Side-chain changes in a nanobody against a gamma-glutamylcyclotransferase

Target, from a Thermoleophilaceae bacterium: MGKVRTRPSRLLREQHHVFGYASLVSDYAGEGVLARLRGYRRFFGVATDNTVAIPGYKMYLRRSDGVRPAVFVAFIDIDPDPHTAVNGLARAVDPAQLEALDSRERNYDRVDVSGEIDGVDGRVWTYRGSDEGRDRLRRGRAEGRAVVSRDYIEKVRAGYSQLGETEQRAFAESSDLDDLPVWDLERLNLPADAPAPREVAV

Starting nanobody: QVQLQESGGGLVQAGGSLRLSCAASAAISSFIRIGWYRQAPGKERAAAAAAYSDGSTSAADSVKGRFTISRDNAKNTVYLQMNSLKPEDTAVYYCAAVGYSGTVLQYWGQGTQVTVSS

Structure prediction before any mutation:
Amino acid sequence: MGKVRTRPSRLLREQHHVFGYASLVSDYAGEGVLARLRGYRRFFGVATDNTVAIPGYKMYLRRSDGVRPAVFVAFIDIDPDPHTAVNGLARAVDPAQLEALDSRERNYDRVDVSGEIDGVDGRVWTYRGSDEGRDRLRRGRAEGRAVVSRDYIEKVRAGYSQLGETEQRAFAESSDLDDLPVWDLERLNLPADAPAPREVAV
Amino acid sequence: QVQLQESGGGLVQAGGSLRLSCAASAAISSFIRIGWYRQAPGKERAAAAAAYSDGSTSAADSVKGRFTISRDNAKNTVYLQMNSLKPEDTAVYYCAAVGYSGTVLQYWGQGTQVTVSS
């Protein structure tokens, strides 16, 4: 006890961050640093198909009557827009945390944004809608079955409220988030040992 | 096809108690959520109380502290203990369950009438 401490082994590795631009901002509050991703804008771009039961994953019930609605539940995505920057929080991650995020983000692909971000140095990752996640929302829109969970969008807005008025304004100015109905949904998680994914009867 | 059968409804004076039962044709452990909805005359069906597979429960604010949900796994039965009943608790009470498996359906009972007289 009281011995000279050796350098932490983490100093021998490249520092990685994940940039959050939606619900991750709430998750990173108090831990993340303010950052800006240049040349992007926010929009609803991906969805979870609520008619497909996926083990270890979320499903939704309408709160008013407990019915499982045949809807696509939309989530925030980003795309290039050279005149706009997306504000958010970047948090340092270790390899296990990064792997956990990859598994959690079934609607997204991890992308390297290190050259496009202001406010943090080193390797910076974020999540952009996958082809499959984007196709689900396109189908949901075309069929009039795309909705946003109230709990989700309120969590996103609360995260930006905690960052203060300037960042709330920047969020509004970089987002197109008014084009889908907002529903009151109860989120449940299916156990990991549930049957393999398949389409439920409609 | 899961079947749910409610029983225990009836007429009771305000301040009284009733216990509703919901017998399921499948093990209670096969549901991620099982609980009770109610529909008063002229109103939309609304959640009353539910039990979840992780052992947690929920209840509507209007019945918190008065209604308690419980289960008996050996009998494949879920109970709603309703105490301190009020005339506004008058409704048809429906048992409802959500399964885990691939054809995930909401399963509903036929309903049981509860009438609370003043």

The site combined target strand residues, including Met59, Leu61, Glu186, Leu188 and Leu190, with loops at Arg63 to Arg68 and Pro191 to Val200. The nanobody met it with its three CDR loops and part of its framework. Numbering runs sequentially along each chain and follows no antibody scheme. All structures and effects were computed, and none came from experiment. Each step changed two nanobody residues in the current lead, initially the starting sequence.

1. I32L and Y52W changed CDR1's Ile32, which lay against target Leu188, Leu190 and Pro191, and CDR2's Tyr52, which hydrogen-bonded to target Glu186. Put simply, the pair was predicted to make the nanobody stick less tightly. No reliable pose emerged. Tryptophan lacks tyrosine's hydroxyl, a possible cost, but neither change was isolated.

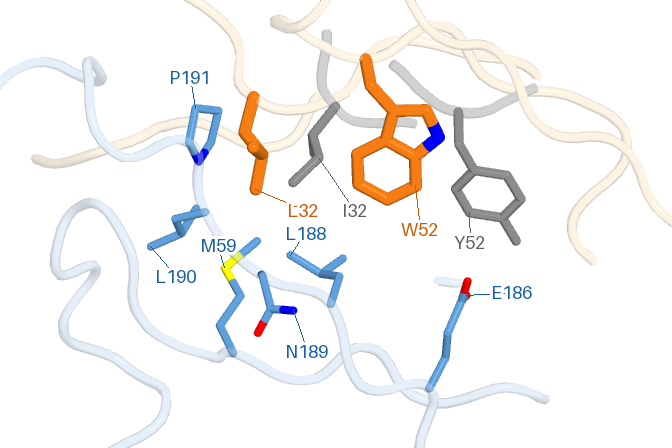
I32L and Y52W near target Glu186, Leu188, Leu190 and Pro191, with old side chains gray, new ones orange and target residues blue. Each close-up shows one of several predicted models, with close polar atoms joined by dashes; the text follows the consensus of the predictions, so the two can differ.

2. S101D and V104F altered CDR3, where Ser101 touched target Pro195 and Val104 had no steady partner. In terms of predicted binding, this was a large improvement, and it became the current lead. The pose shifted: Phe104 met target Met59, Leu61 and Arg68, Asp101 touched Ala196, and the nanobody's Tyr100 gained target Ala53 and Leu190. The ring plausibly covered greasy surface beyond valine's reach, though the credit could not be divided.

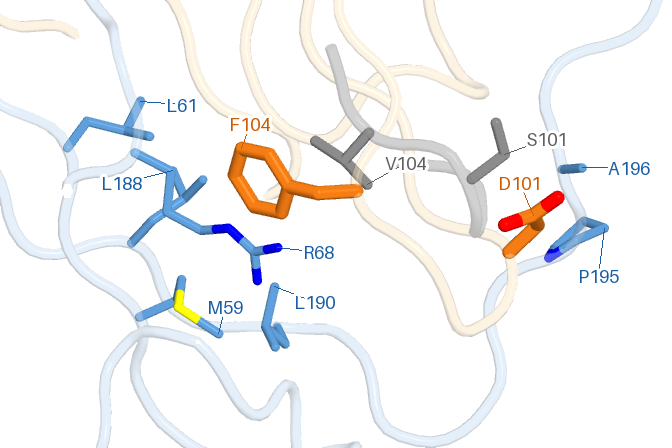
V104F and S101D with target Met59, Leu61, Arg68, Pro195 and Ala196.

3. F31V and Y107I replaced two aromatics, CDR1's Phe31, resting on target Pro197, and CDR3's Tyr107, which only grazed it. The computed direction of binding was sharply downward. The complex could not be modelled with confidence. Aromatic faces suit proline rings, so that pairing may have been missed.

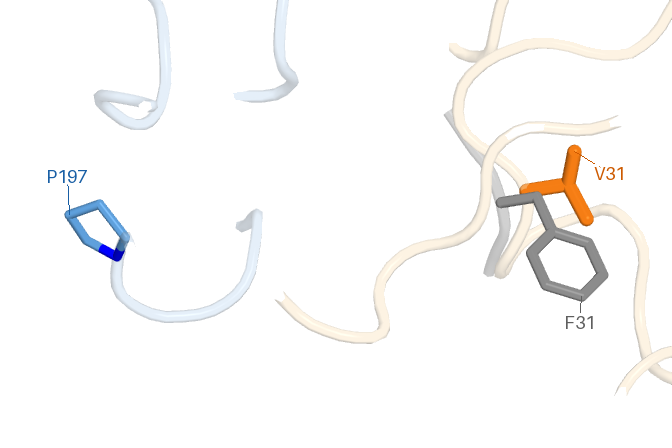
F31V beside target Pro197.

4. F104L and Q106K changed Phe104, seated on target Met59, Leu61 and Arg68, and CDR3's Gln106, hydrogen-bonded to the backbone of target Gly66. This variant was expected to bind more loosely than the current lead. In a shifted pose, Leu104 touched target Val67 and Arg68, and Lys106 merely brushed Val67. The nanobody's Tyr100 traded target Ala53 and Leu190 for Asp193. Leaving the hydrophobic strand residues probably contributed.

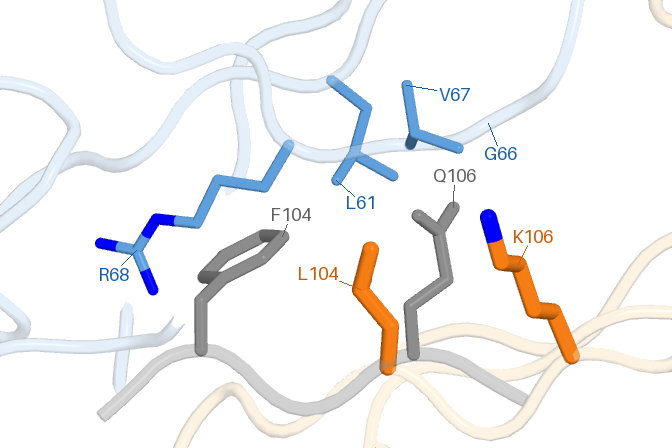
F104L and Q106K near target Leu61, Gly66, Val67 and Arg68, with the old binder laid onto the new pose.

5. V98W enlarged a CDR3 valine that lightly touched target Leu61 and Leu188, while F104A removed the ring from target Met59, Leu61 and Arg68. The predicted effect was strongly unfavorable. No dependable pose resulted. Tryptophan may have crowded the interface, or alanine left the patch uncovered.

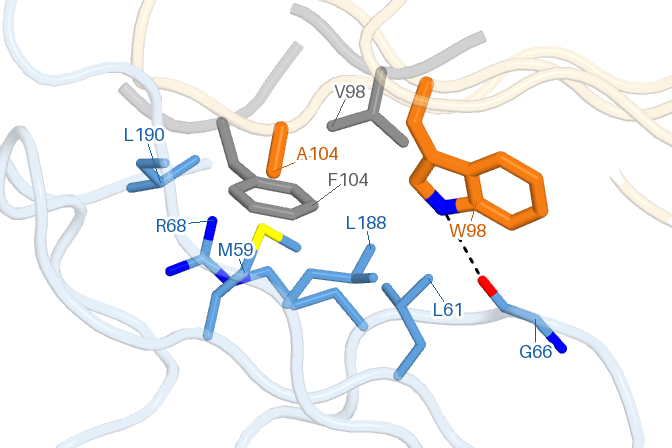
F104A and V98W among target Met59, Leu61, Arg68 and Leu188.

6. Y52H and F104S changed the tyrosine bonded to target Glu186 and the phenylalanine on target Met59 and Leu61. In short, the modelled nanobody stuck far less tightly. Its placement was uncertain. Histidine is shorter than tyrosine and serine offers little nonpolar surface, so both contacts may have suffered.

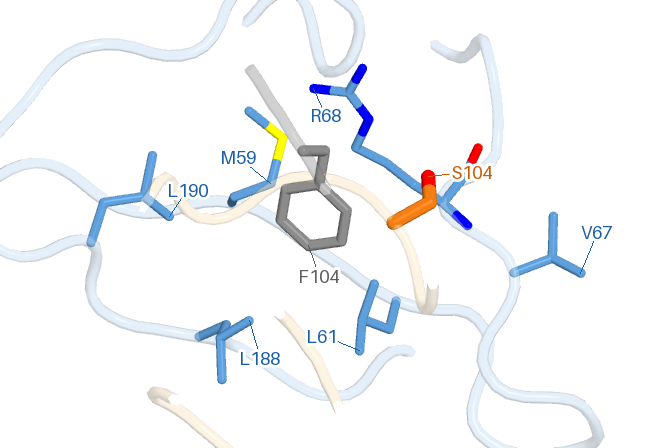
F104S near target Met59, Leu61 and Arg68, with the variant laid onto the earlier design's pose.

7. S30L and Y100G changed CDR1's Ser30, against target Pro197, and CDR3's Tyr100, against target Ala53, Leu190 and Pro191. For predicted binding, this was a long way backward from the current lead. Leu30 found no steady partner, and Gly100 only skimmed target Ala194 and Pro195. Glycine probably sacrificed both ring packing and loop rigidity.

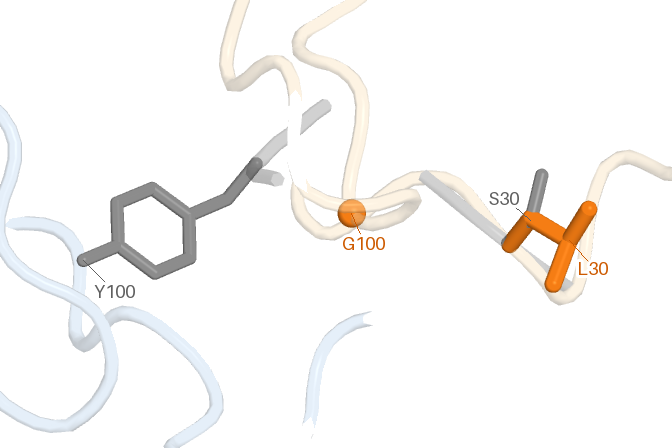
Y100G and S30L, with the old binder laid onto the new pose and no target residue near enough to draw.

8. F31L and R33K changed Phe31, on target Pro197, and CDR1's Arg33, which formed a salt bridge with target Glu186 and lay against Leu188. Computed binding fell steeply. No trustworthy pose was found. Lysine kept the charge but not arginine's flat, multiply hydrogen-bonding tip, while leucine lacked the ring; either could have mattered.

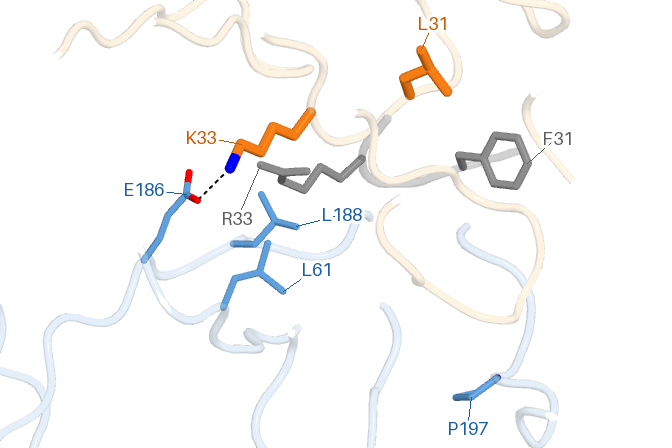
R33K and F31L with target Glu186, Leu188 and Pro197.

9. Y100V and Q106N shortened the tyrosine on target Ala53, Leu190 and Pro191 and the glutamine bonded to target Gly66. The variant was expected to bind much more loosely. It could not be placed reliably. Valine was perhaps too small to span the tyrosine's partners, though asparagine's share was unknown.

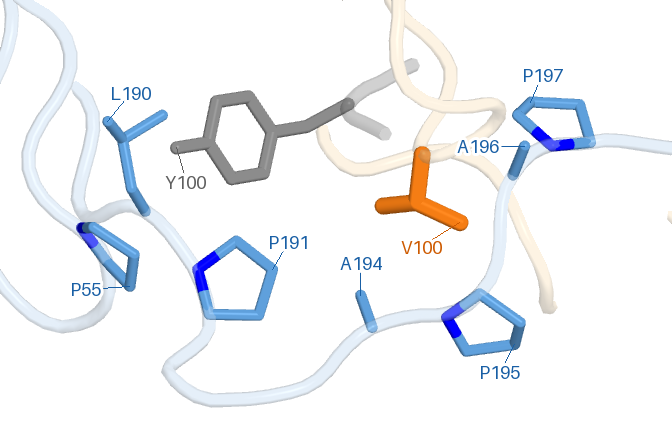
Y100V near target Leu190, Pro191 and Pro195, with the variant laid onto the earlier design's pose.

10. A27M and Y52G changed CDR1's Ala27, which grazed target Arg198 and Val200, and Tyr52, on target Glu186 and Leu188. The modelled effect was highly unfavorable. Neither new residue held a steady contact, and the nanobody's Ile32 lost target Leu188. Its Asp101 gained a salt bridge to target Arg198, apparently too little to offset these losses.

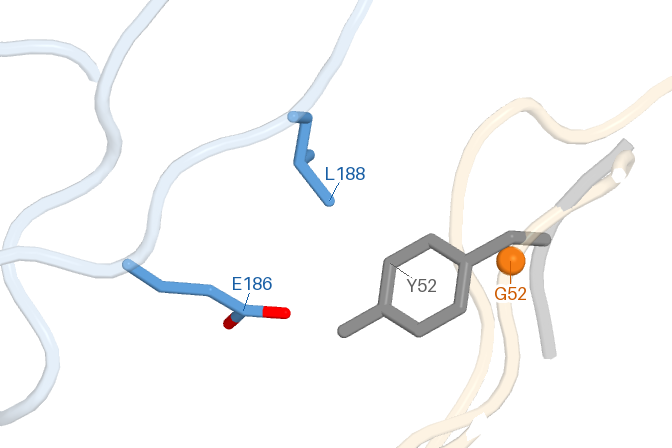
Y52G beside target Glu186 and Leu188.

11. S30V and Y52E changed the serine on target Pro197 and the tyrosine bonded to target Glu186. Simply stated, the pair was predicted to weaken binding greatly. Val30 had no stable contact, Glu52 only brushed target Arg187 and Leu188, and framework Tyr37 lost target Asp65 and Gly66. A carboxylate was probably a poor neighbor for the acidic Glu186.

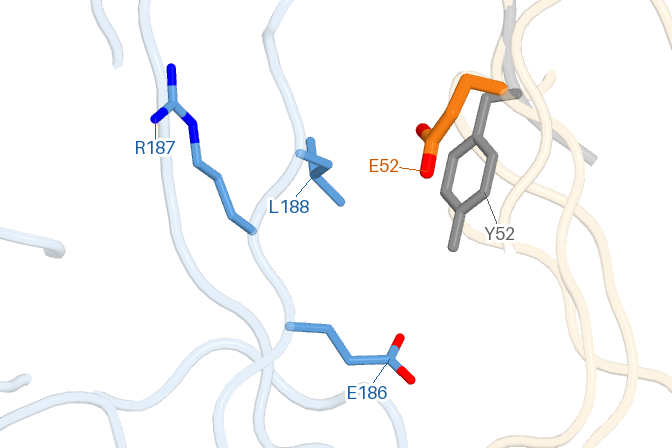
Y52E with target Glu186, Arg187 and Leu188.

12. S30Y and Y52S exchanged residue types between the positions facing target Pro197 and Glu186. In binding terms, the prediction was a major setback. Tyr30 engaged nothing steadily and Ser52 scarcely reached target Leu188, although the nanobody's Asp101 again paired with target Arg198. Serine's hydroxyl presumably sat too near the backbone to reach Glu186.

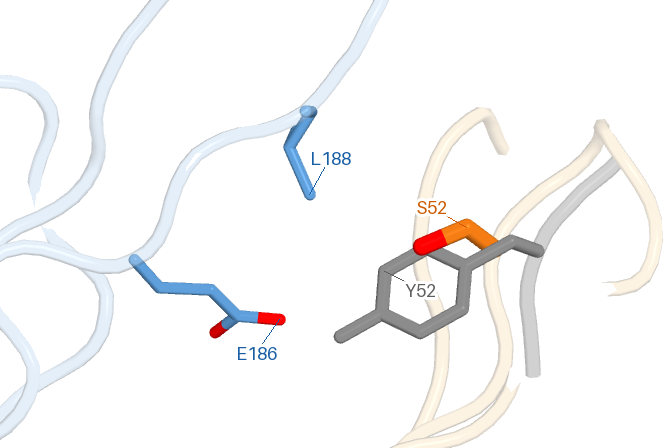
Y52S near target Glu186 and Leu188.

13. F104M and Q106L replaced the ring on target Met59, Leu61 and Arg68 and the amide bonded to target Gly66. Computed binding moved upward, making this the current lead. Met104 kept target Met59 and Arg68, while Leu106 lightly touched Asp65 to Val67. The nanobody's Asp101 gained a salt bridge, and its Thr103 a hydrogen bond, to target Arg198. Flexible methionine may have preserved the hydrophobic contact while CDR3 settled against that arginine.

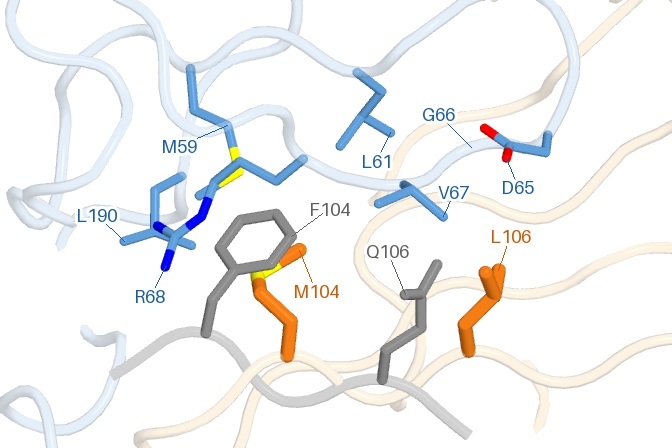
F104M and Q106L with target Met59, Leu61, Gly66, Val67 and Arg68.

14. D101L replaced the aspartate paired with target Arg198, and L106Q reverted the leucine grazing target Asp65 to Val67. The variant was predicted to bind far more loosely than the current lead. Gln106 regained target Gly66, but Leu101 had no steady partner. The pose shifted, and framework Tyr37 and Ala47 lost hydrogen bonds to the target's Arg63 to Gly66 stretch. Since an earlier lead had carried Gln106, losing the charge was the likelier cause.

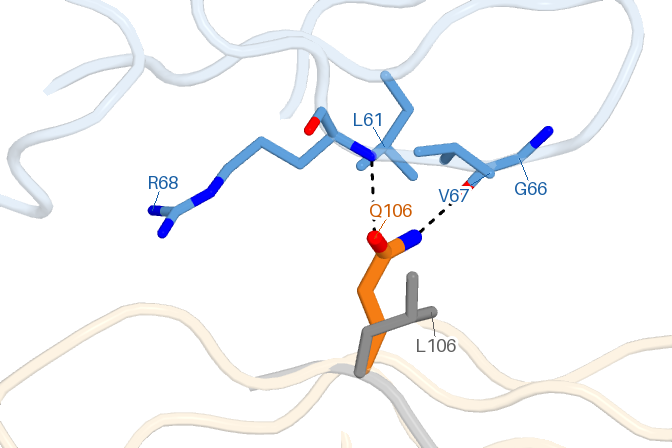
L106Q near target Gly66, Val67 and Arg68, with the old binder laid onto the new pose.

15. D101E and G102L changed two CDR3 residues holding target Arg198, the aspartate by a salt bridge and the glycine by a hydrogen bond between backbones. The computed effect was very unfavorable. No credible pose emerged. The charge survived, so glutamate's length or leucine's bulk may have disturbed the fit.

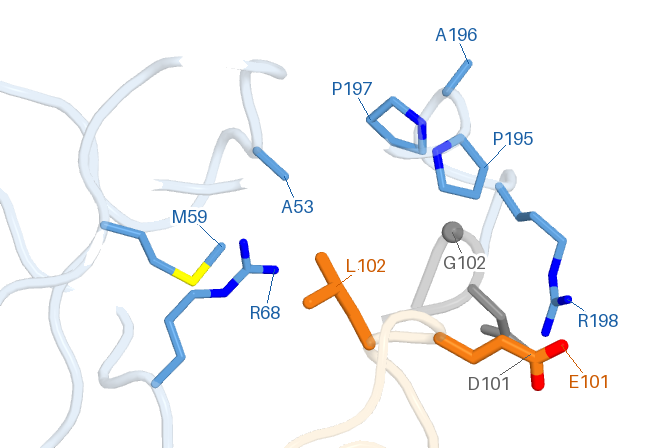
G102L and D101E near target Pro197 and Arg198, with the variant laid onto the earlier design's pose.

16. V98I and G99E changed CDR3's Val98, in slight contact with target Leu61 and Gly66, and Gly99, which had no steady partner. Put simply, the nanobody was predicted to stick more tightly, and it became the current lead. Ile98 rested against target Leu61, plausibly closing a small gap, while the nanobody's Met104 lost target Arg68. Glu99 made no steady contact, leaving its role unexplained.

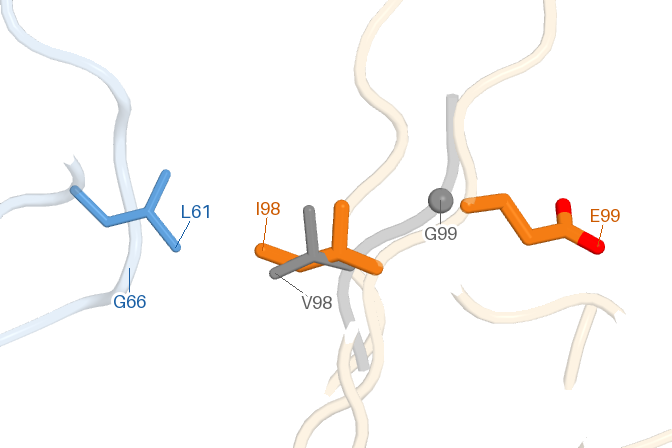
V98I and G99E with target Leu61 and Gly66.

17. Y52W and Y100I replaced the tyrosine bonded to target Glu186 and the one lying across target Ala53, Leu190, Ala194 and Pro195. In terms of predicted binding, this was a large retreat. The pose was unresolved. Losing either the hydroxyl at 52 or the broad ring at 100 could have been responsible.

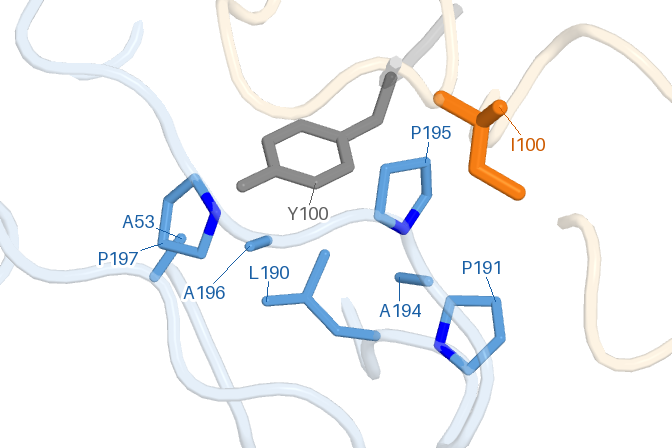
Y100I among target Ala53, Leu190, Ala194 and Pro195.

The best design came from step 16 and carried V98I, G99E, S101D, V104M and Q106L. It was predicted to bind far better than the start, with a confidently modelled interface.

Final nanobody: QVQLQESGGGLVQAGGSLRLSCAASAAISSFIRIGWYRQAPGKERAAAAAAYSDGSTSAADSVKGRFTISRDNAKNTVYLQMNSLKPEDTAVYYCAAIEYDGTMLLYWGQGTQVTVSS

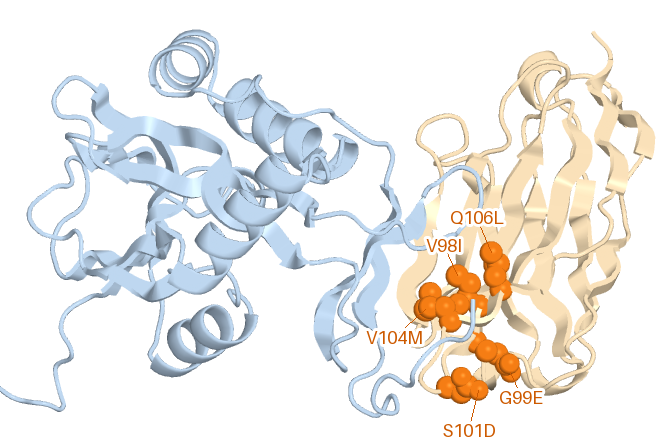
The whole final complex, with the target pale blue, the binder pale orange and side chains differing from the start as orange spheres.

Because changes came in pairs, preferences at single positions remained inferences. The predictions favored nanobody Arg33 and Tyr52 as charged and hydrogen-bonding partners for target Glu186, both also covering Leu188. They favored Tyr100's broad ring over target Ala53 and Leu190, and Asp101 with Gly102 against target Arg198. Target Leu61 and Met59 suited a modest hydrophobic side chain at 98 and methionine or phenylalanine at 104. Framework Tyr37, Arg45 and Ala47, never varied, hydrogen-bonded to the backbone of the target's Arg63 to Gly66 stretch, whereas Gln106's bond there was dispensable. The predictions argued against replacing Tyr52, Tyr100 or Phe31, enlarging Ser30 or Gly102, removing the charge at 101, placing tryptophan at 98, or leaving a small residue at 104.